# Side-chain variation in a minibinder against a Bacillus group-specific protein

The target is a group-specific protein from Bacillus.

Target sequence: MKIPPHITGLKAIHLNSHNENETKRIFYDVLRTCKFKIVEWIQPHYPKNFFEVIVIIDDKEFIILLHEFYPFLAFADKNVEGKIIFSFIDMPILESEFEAYYQVLSKAYLEKPFIPREHNLTEEELKDAKYWRPENIGEVIFNVWD

Starting binder sequence: SLTPTEHQDQVNIYTYLYKRMKKRGGYLEQIRQLIRELAKAKPQDQERIIEEIRFLFRKKRAEDIEEAEAEELEQ

The predicted pose of the binder on its target:
Amino acid sequence: MKIPPHITGLKAIHLNSHNENETKRIFYDVLRTCKFKIVEWIQPHYPKNFFEVIVIIDDKEFIILLHEFYPFLAFADKNVEGKIIFSFIDMPILESEFEAYYQVLSKAYLEKPFIPREHNLTEEELKDAKYWRPENIGEVIFNVWD
Amino acid sequence: SLTPTEHQDQVNIYTYLYKRMKKRGGYLEQIRQLIRELAKAKPQDQERIIEEIRFLFRKKRAEDIEEAEAEELEQ
Repeated sequence: MKIPPHITGLKAIHLNSHNENETKRIFYDVLRTCKFKIVEWIQPHYPKNFFEVIVIIDDKEFIILLHEFYPFLAFADKNVEGKIIFSFIDMPILESEFEAYYQVLSKAYLEKPFIPREHNLTEEELKDAKYWRPENIGEVIFNVWD
Repeated sequence: SLTPTEHQDQVNIYTYLYKRMKKRGGYLEQIRQLIRELAKAKPQDQERIIEEIRFLFRKKRAEDIEEAEAEELEQ
């Protein structure tokens, strides 16, 4: 997949965030069916361009990430306090259910090196990428650059 | 206003970004002090301090990028 323009949120004035009630309904239905529980629902708050949904099953917590503007969904380990970079994981059971609504991004894809010429970032986003030097595609898609 | 979780998240984000910034150039001490101030800020002050941090961040990043571009042309 090529990363689309304005993925970072920079000058994304033409993009609409997901409908909150519809998104919560989808997540609740999928997670309840698979016996996962929502611990916390965290809205995007600038400079983050993504929702964070902390979920639990069998006393183990993890994070579901949803890009604010694009239907890109990913799974990550629960971060330790203060850590900003995600450790992406795969959750096949949840992947199969969420694929009806979102494009689920795999650990393997998100961990690929970011090669600017392979994607569709804007010129301004490319300057930000040169400055912040992301290691992988996941750091570009799920972004905290200000 | 920010919830306590959102407030702590903002402190963590700007601390992380500060640590990744170029270590030479202006504004570093001012940014560091504003992040410390944000960490202790009462709710009514948080948005103002965040706006000050954003302003300095953008100035430093712009100057760092301009300096790097100028150095590349000299090579």

All structures and outcomes described here are computational predictions, untested by experiment.

## 1. Leu17Val/Met21Gln

The starting design is the first baseline. Its Leu17, on helix 1, and Met21, in the following loop, both rest against target Trp132. With Leu17Val/Met21Gln, the modelled interface deteriorates sharply. Val17 still reaches the tryptophan, but Gln21 instead hydrogen-bonds to target Tyr131, and binder Arg20 loses its packing against Trp132. Reduced nonpolar cover of the indole ring is a likely cause, though neither mutation can be blamed alone.

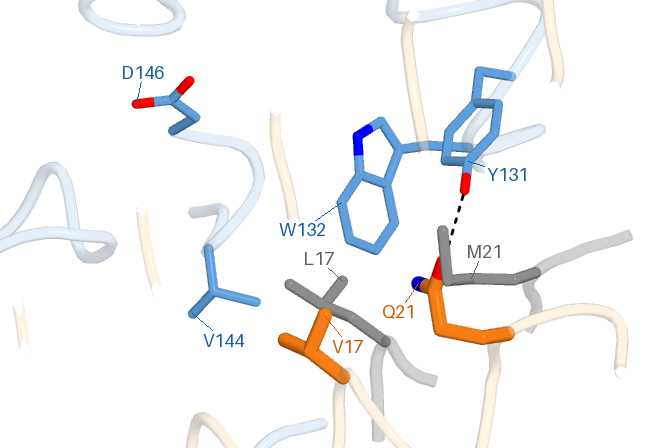
Leu17Val/Met21Gln near target Tyr131 and Trp132, with old side chains in gray, new ones in orange and target residues in blue. In every panel, a dashed line is a polar contact in that particular model; the description keeps to bonds found in a majority of the models.

## 2. Gln10Trp/Arg61Tyr

Binder Gln10 hydrogen-bonds to the backbone of target Tyr46. On helix 3, Arg61 forms a salt bridge with target Asp128, lies against Tyr131 and bonds to the Asp146 backbone. Gln10Trp/Arg61Tyr leaves predicted affinity about the same and is not retained. Trp10 lies along target Tyr46 and Pro47, while Tyr61 hydrogen-bonds to Asp128 and still meets Tyr131. Added packing may offset the lost polar interactions.

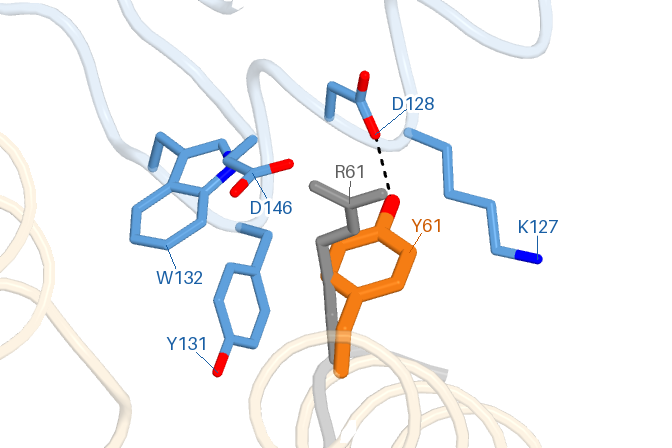
Arg61Tyr beside target Asp128, Tyr131 and Asp146.

## 3. Leu17Ile/Asp64Ile

Leu17Ile/Asp64Ile replaces the leucine next to target Trp132 and a helix 3 aspartate that hydrogen-bonds to target Tyr131. The pair is disfavored by the calculation. Ile17 touches both Trp132 and Val144 of the target, but Ile64 meets Tyr131 without a hydrogen bond, and binder Arg61 loses its salt bridge. Binder Met21 also leaves Trp132. These losses may outweigh the added nonpolar contact.

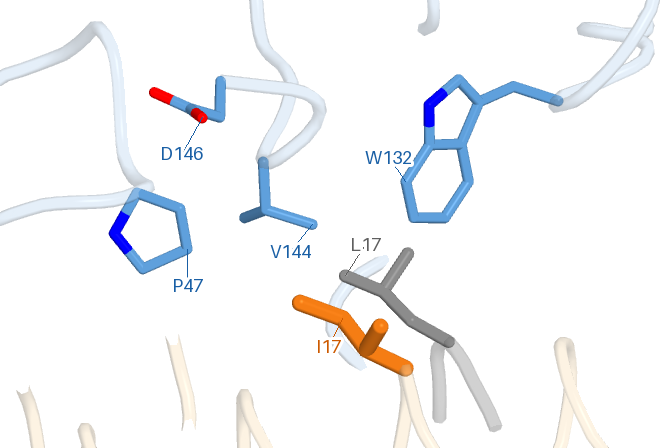
Leu17Ile with target Trp132 and Val144.

## 4. Asn12His/Phe57Leu

Binder Asn12, on helix 1, sits against target Gly82, whereas Phe57, on helix 3, has no consistent partner in this baseline. The modelled interface is essentially as good with Asn12His/Phe57Leu, and the baseline stands. His12 only grazes target Ile84 and Leu57 remains unengaged, which fits the neutral result.

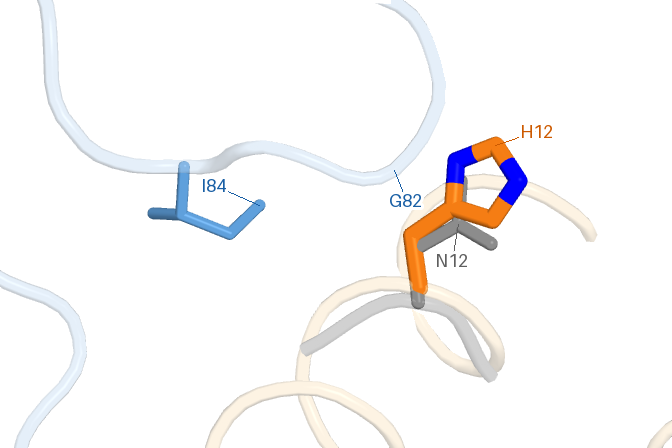
Asn12His next to target Gly82 and Ile84.

## 5. Glu69Lys

Glu69Lys reverses the charge of a helix 3 residue in marginal contact with target Lys127. Predicted affinity hardly changes, so the glutamate stays. Lys69 finds no stable partner, and binder Ile65 loses contact with target Tyr131. Position 69 apparently contributes little in this background.

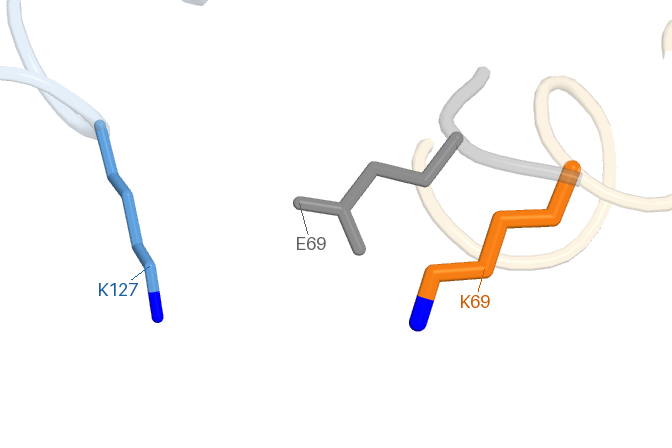
Glu69Lys and target Lys127.

## 6. Arg20Lys/Arg61Lys

Arg20Lys/Arg61Lys shortens two basic side chains. Binder Arg20, at the end of helix 1, leans on target Trp132 and bonds to its backbone, while Arg61 engages target Asp128, Tyr131 and Asp146. The modelled interface improves, and both mutations enter the baseline. The lysines preserve these interactions, and Lys61 also reaches Trp132. A slimmer, flexible chain may fit better by the aromatic rings while still delivering its charge, although the two contributions cannot be separated.

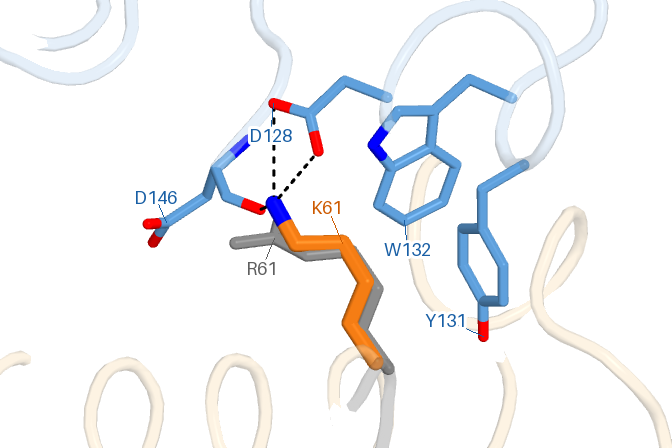
Arg61Lys among target Asp128, Tyr131, Trp132 and Asp146.

## 7. Ile13Gln/Arg54Tyr

Binder Ile13, on helix 1, nestles among target Pro47, Lys48 and Val144. Arg54, on helix 3, lies against target Tyr46 and, in this baseline, bonds to its backbone. Predicted affinity is lower for Ile13Gln/Arg54Tyr. Gln13 keeps the same neighbours but brings an amide into largely nonpolar surroundings. Tyr54 keeps the packing without the backbone bond, and binder Tyr14 disengages from target Asp146. Either mutation could account for the decline.

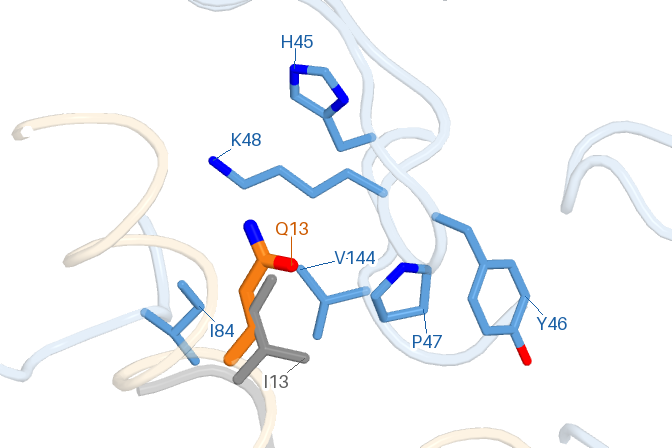
Ile13Gln among target Pro47, Lys48 and Val144.

## 8. Lys20Met/Glu69Pro

In the baseline, Lys20 bonds to the backbone of target Trp132, and Glu69 now forms a salt bridge with target Lys127. The calculation disfavors Lys20Met/Glu69Pro. Met20 retains only packing against the tryptophan, Pro69 makes no lasting contact, and binder Glu72 loses its salt bridge to target Lys130. Both the missing polar interactions and proline's tendency to disturb a helix are plausible causes.

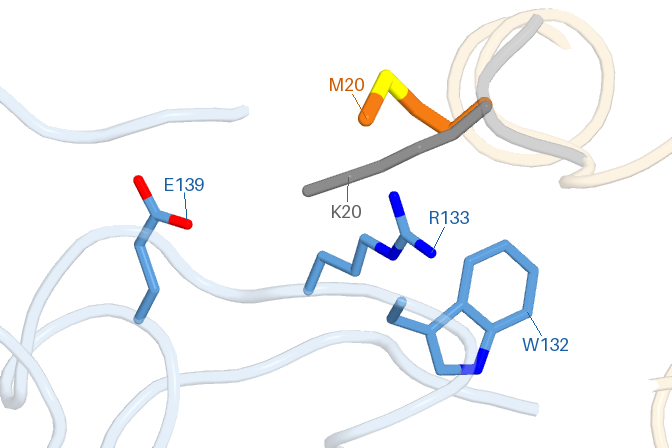
Lys20Met beside target Trp132 and Arg133.

## 9. Asn12Leu/Lys22Pro

Asn12Leu/Lys22Pro alters the asparagine beside target Gly82 and a binder loop lysine that just brushes target Tyr131. Predicted affinity is higher, and the pair is carried forward. Leu12 spans target Gly82 and Ile84, and Pro22 settles against Tyr131. Binder Ile13 also gains contact with Ile84, and Lys20 bonds to the backbone of target Arg133. Leucine probably suits the nonpolar patch, while proline may stiffen the loop in a useful shape.

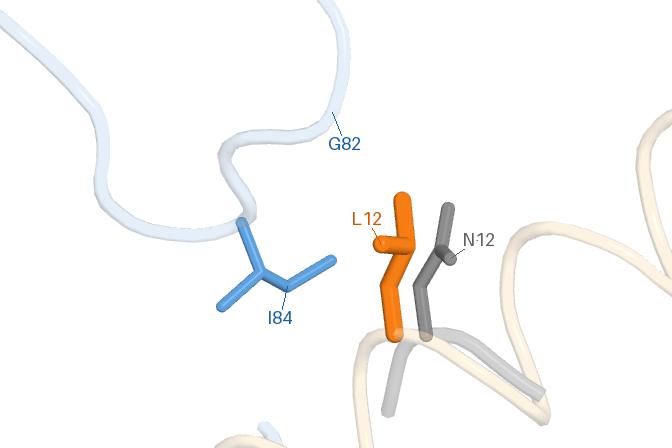
Asn12Leu with target Gly82 and Ile84.

## 10. Tyr14Trp/Tyr16Asp

On binder helix 1, Tyr14 hydrogen-bonds to target Asp146, and Tyr16 covers target Ile84, Ile85 and Val144. Under Tyr14Trp/Tyr16Asp the modelled interface deteriorates. Trp14 shifts to target Tyr46 and Pro47. Asp16 bonds to the backbone of target Lys83 but keeps only Ile84 of the former neighbours. Placing a short, charged group on this hydrophobic surface is probably costly, as may be the loss of the Asp146 bond.

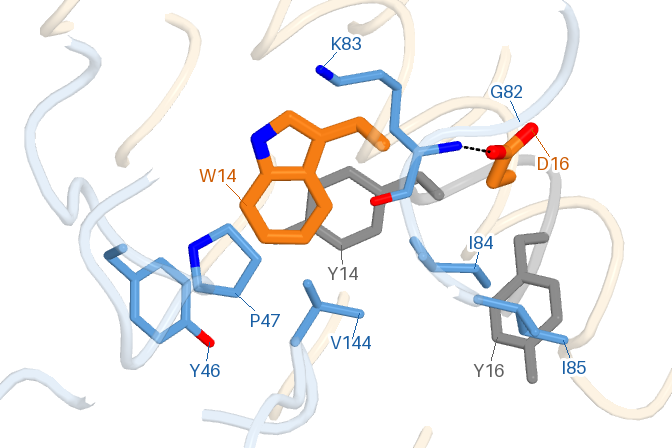
Tyr14Trp/Tyr16Asp with target Tyr46, Pro47, Lys83, Ile84, Ile85 and Val144.

## 11. Gln10Trp/Lys20Ile

Gln10Trp/Lys20Ile replaces two residues that bond to the target backbone, Gln10 at Tyr46 and Lys20 at Trp132 and Arg133. Predicted affinity falls below the baseline. Trp10 contacts target His45, Tyr46 and Pro47, and Ile20 touches Trp132, but the hydrogen bonds disappear. Since Trp10 was tolerated in trial 2, albeit in another combination, suspicion falls more on position 20.

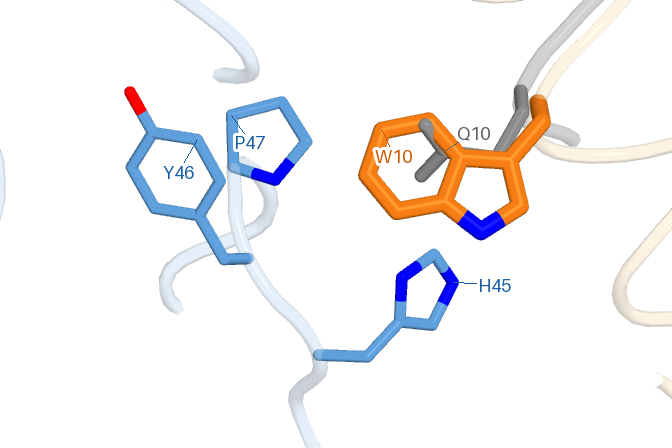
Gln10Trp alongside target His45, Tyr46 and Pro47.

## 12. Thr5Ser/Arg54Gln

Binder Thr5, early in helix 1, lightly touches target Glu40 and Ile42, while Arg54 bonds to the backbone of target Tyr46. Thr5Ser/Arg54Gln is disfavored by the calculation. Ser5 stays peripheral, and Gln54 meets Tyr46 without the bond. Binder Tyr14 and Phe57 also lose target Asp146 and Trp132, respectively, suggesting that the arginine helps position nearby side chains.

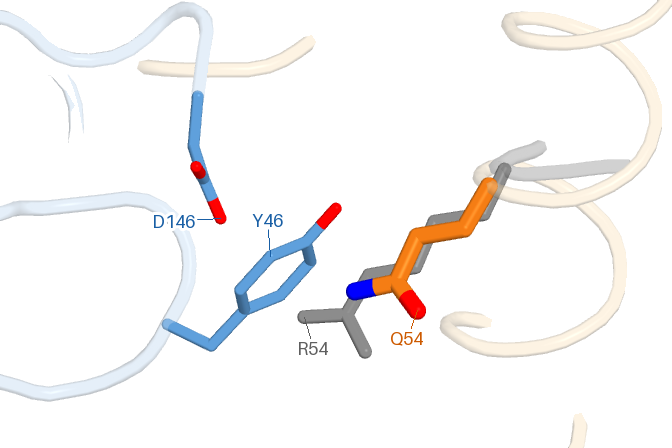
Arg54Gln near target Tyr46 and Asp146.

## 13. Arg54Asn

Arg54Asn changes only the arginine that rests on target Tyr46 and bonds to its backbone. The modelled interface deteriorates. Asn54 still touches the tyrosine, but the bond is gone, along with the same contacts of binder Tyr14 and Phe57. Here the cost belongs to position 54 alone, where a short, neutral amide presumably lacks the necessary reach or charge.

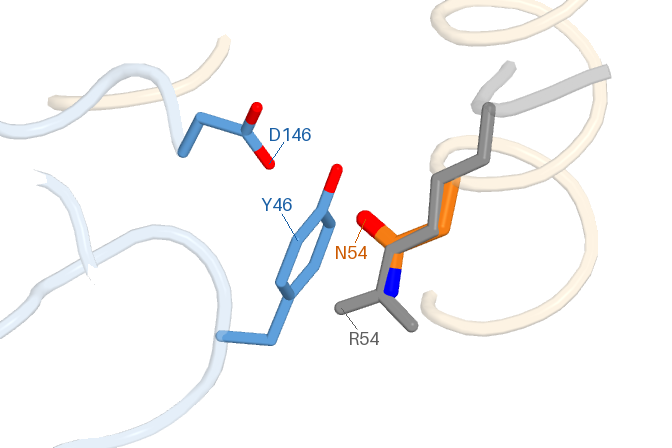
Arg54Asn with target Tyr46 and Asp146.

## 14. Glu6Leu

Glu6Leu removes a charge from helix 1, where the glutamate abuts target His45. The calculation shows no clear preference, and the baseline is kept. Leu6 makes the same contact, which therefore seems not to depend on a carboxylate.

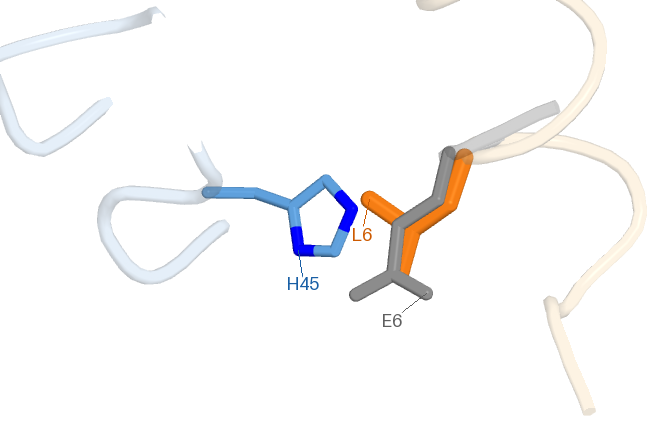
Glu6Leu beside target His45.

## 15. Arg54Met/Lys60His

Arg54Met/Lys60His replaces the arginine bonded to target Tyr46 and a helix 3 lysine at the fringe of target Tyr131. Predicted affinity is much lower. His60 remains marginal, and Met54 offers packing without the backbone bond, while binder Tyr14 again loses target Asp146. Length alone thus seems insufficient at position 54. The contacts do not explain why this decline is so large.

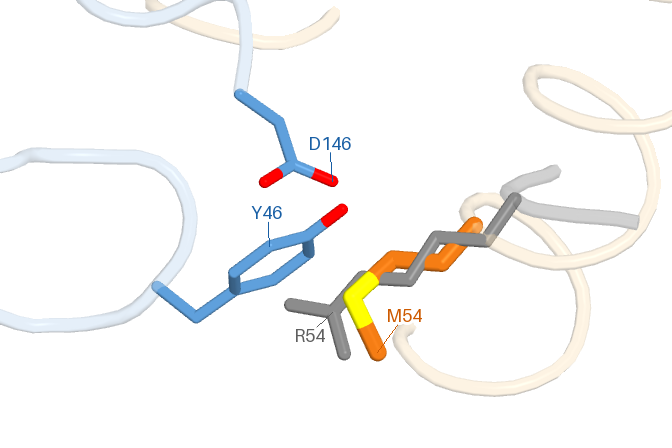
Arg54Met next to target Tyr46 and Asp146.

## 16. Tyr16Phe/Leu17Lys

Binder Tyr16 covers target Ile84, Ile85 and Val144, and Leu17 now sits among target Trp132, Val144 and Trp145. Tyr16Phe/Leu17Lys is strongly disfavored by the calculation. The variant cannot be placed reliably on the target, so its contacts are unknown. Burying a lysine charge in a hydrophobic site is a likelier cause than removing the tyrosine hydroxyl, but neither is tested alone.

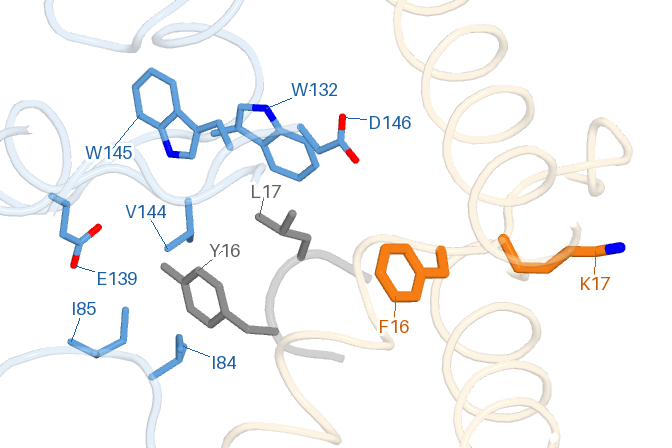
Tyr16Phe/Leu17Lys laid onto the baseline pose, near target Ile84, Trp132, Val144 and Trp145.

## 17. Tyr14Lys/Lys60Val

Binder Tyr14 touches and hydrogen-bonds to target Asp146, whereas Lys60 only skims target Tyr131. With Tyr14Lys/Lys60Val, predicted affinity is lower. Lys14 forms a salt bridge with Asp146, and Val60 stays at the margin. Binder Arg54 still bonds to target Tyr46, but no longer to its backbone. Complementary charge may not replace the tyrosine's fit, and valine's low helix propensity could add to the cost.

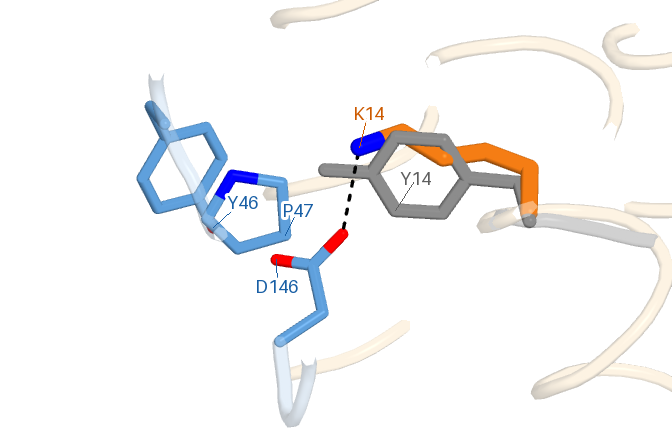
Tyr14Lys with target Tyr46, Pro47 and Asp146.

## 18. Phe57Val

Phe57Val shrinks a helix 3 side chain that, in this baseline, leans against target Trp132. The modelled interface improves, and the mutation is retained. Val57 makes only glancing contact with target Trp132 and Asp146, while binder Arg58 gains packing against Asp146 and binder Met21 against target Tyr131. Removing the bulky ring may let other residues settle more closely.

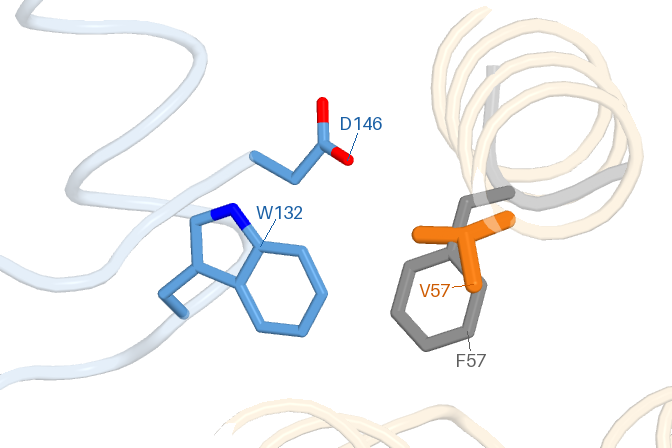
Phe57Val near target Trp132 and Asp146.

## The resulting design and the target's preferences

The best design carries Asn12Leu/Arg20Lys/Lys22Pro/Phe57Val/Arg61Lys, and its predicted affinity is much higher than that of the start, with a confidently modelled interface.

Final binder sequence: SLTPTEHQDQVLIYTYLYKKMPKRGGYLEQIRQLIRELAKAKPQDQERIIEEIRFLVRKKKAEDIEEAEAEELEQ

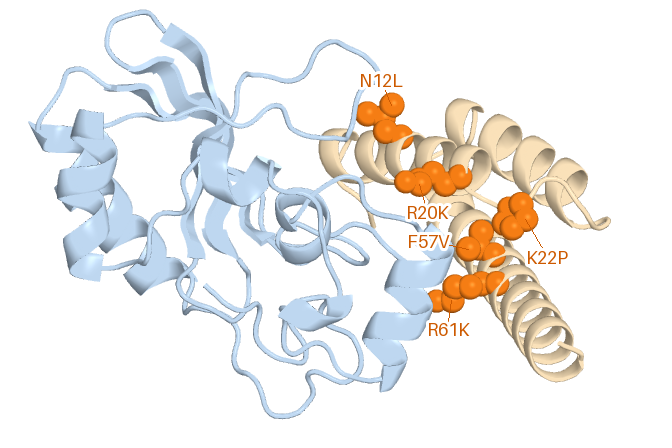
The final complex, with the target in pale blue, the binder in pale orange and side chains that differ from the start as orange spheres.

The predictions favor a hydrophobic face on binder helix 1. Leu12, Ile13 and Tyr16 cover the target surface around Ile84 and Val144, while Leu17, followed by Met21 and Pro22 in the loop, meets target Trp132 and Tyr131.

Around this face, they favor well-placed hydrogen-bond donors: lysine at binder position 20 for the target's Trp132 and Arg133 backbone, lysine at 61 for its Asp128 and Asp146, tyrosine at 14 for its Asp146, and arginine at 54 for its Tyr46 backbone. Binder Arg58 and Asp64 add polar contacts with target Asp146 and Tyr131. Valine is preferred to phenylalanine at binder position 57, whereas 6 tolerates leucine and 69, in the starting background, lysine.

The calculations argue against polar or charged replacements on the hydrophobic face, nonpolar residues at 20 or 64, proline within helix 3, and every tested replacement of Arg54. Most of these preferences are inferred from paired mutations, so those for arginine at 54 and valine at 57, each supported by a single mutation, are the most direct.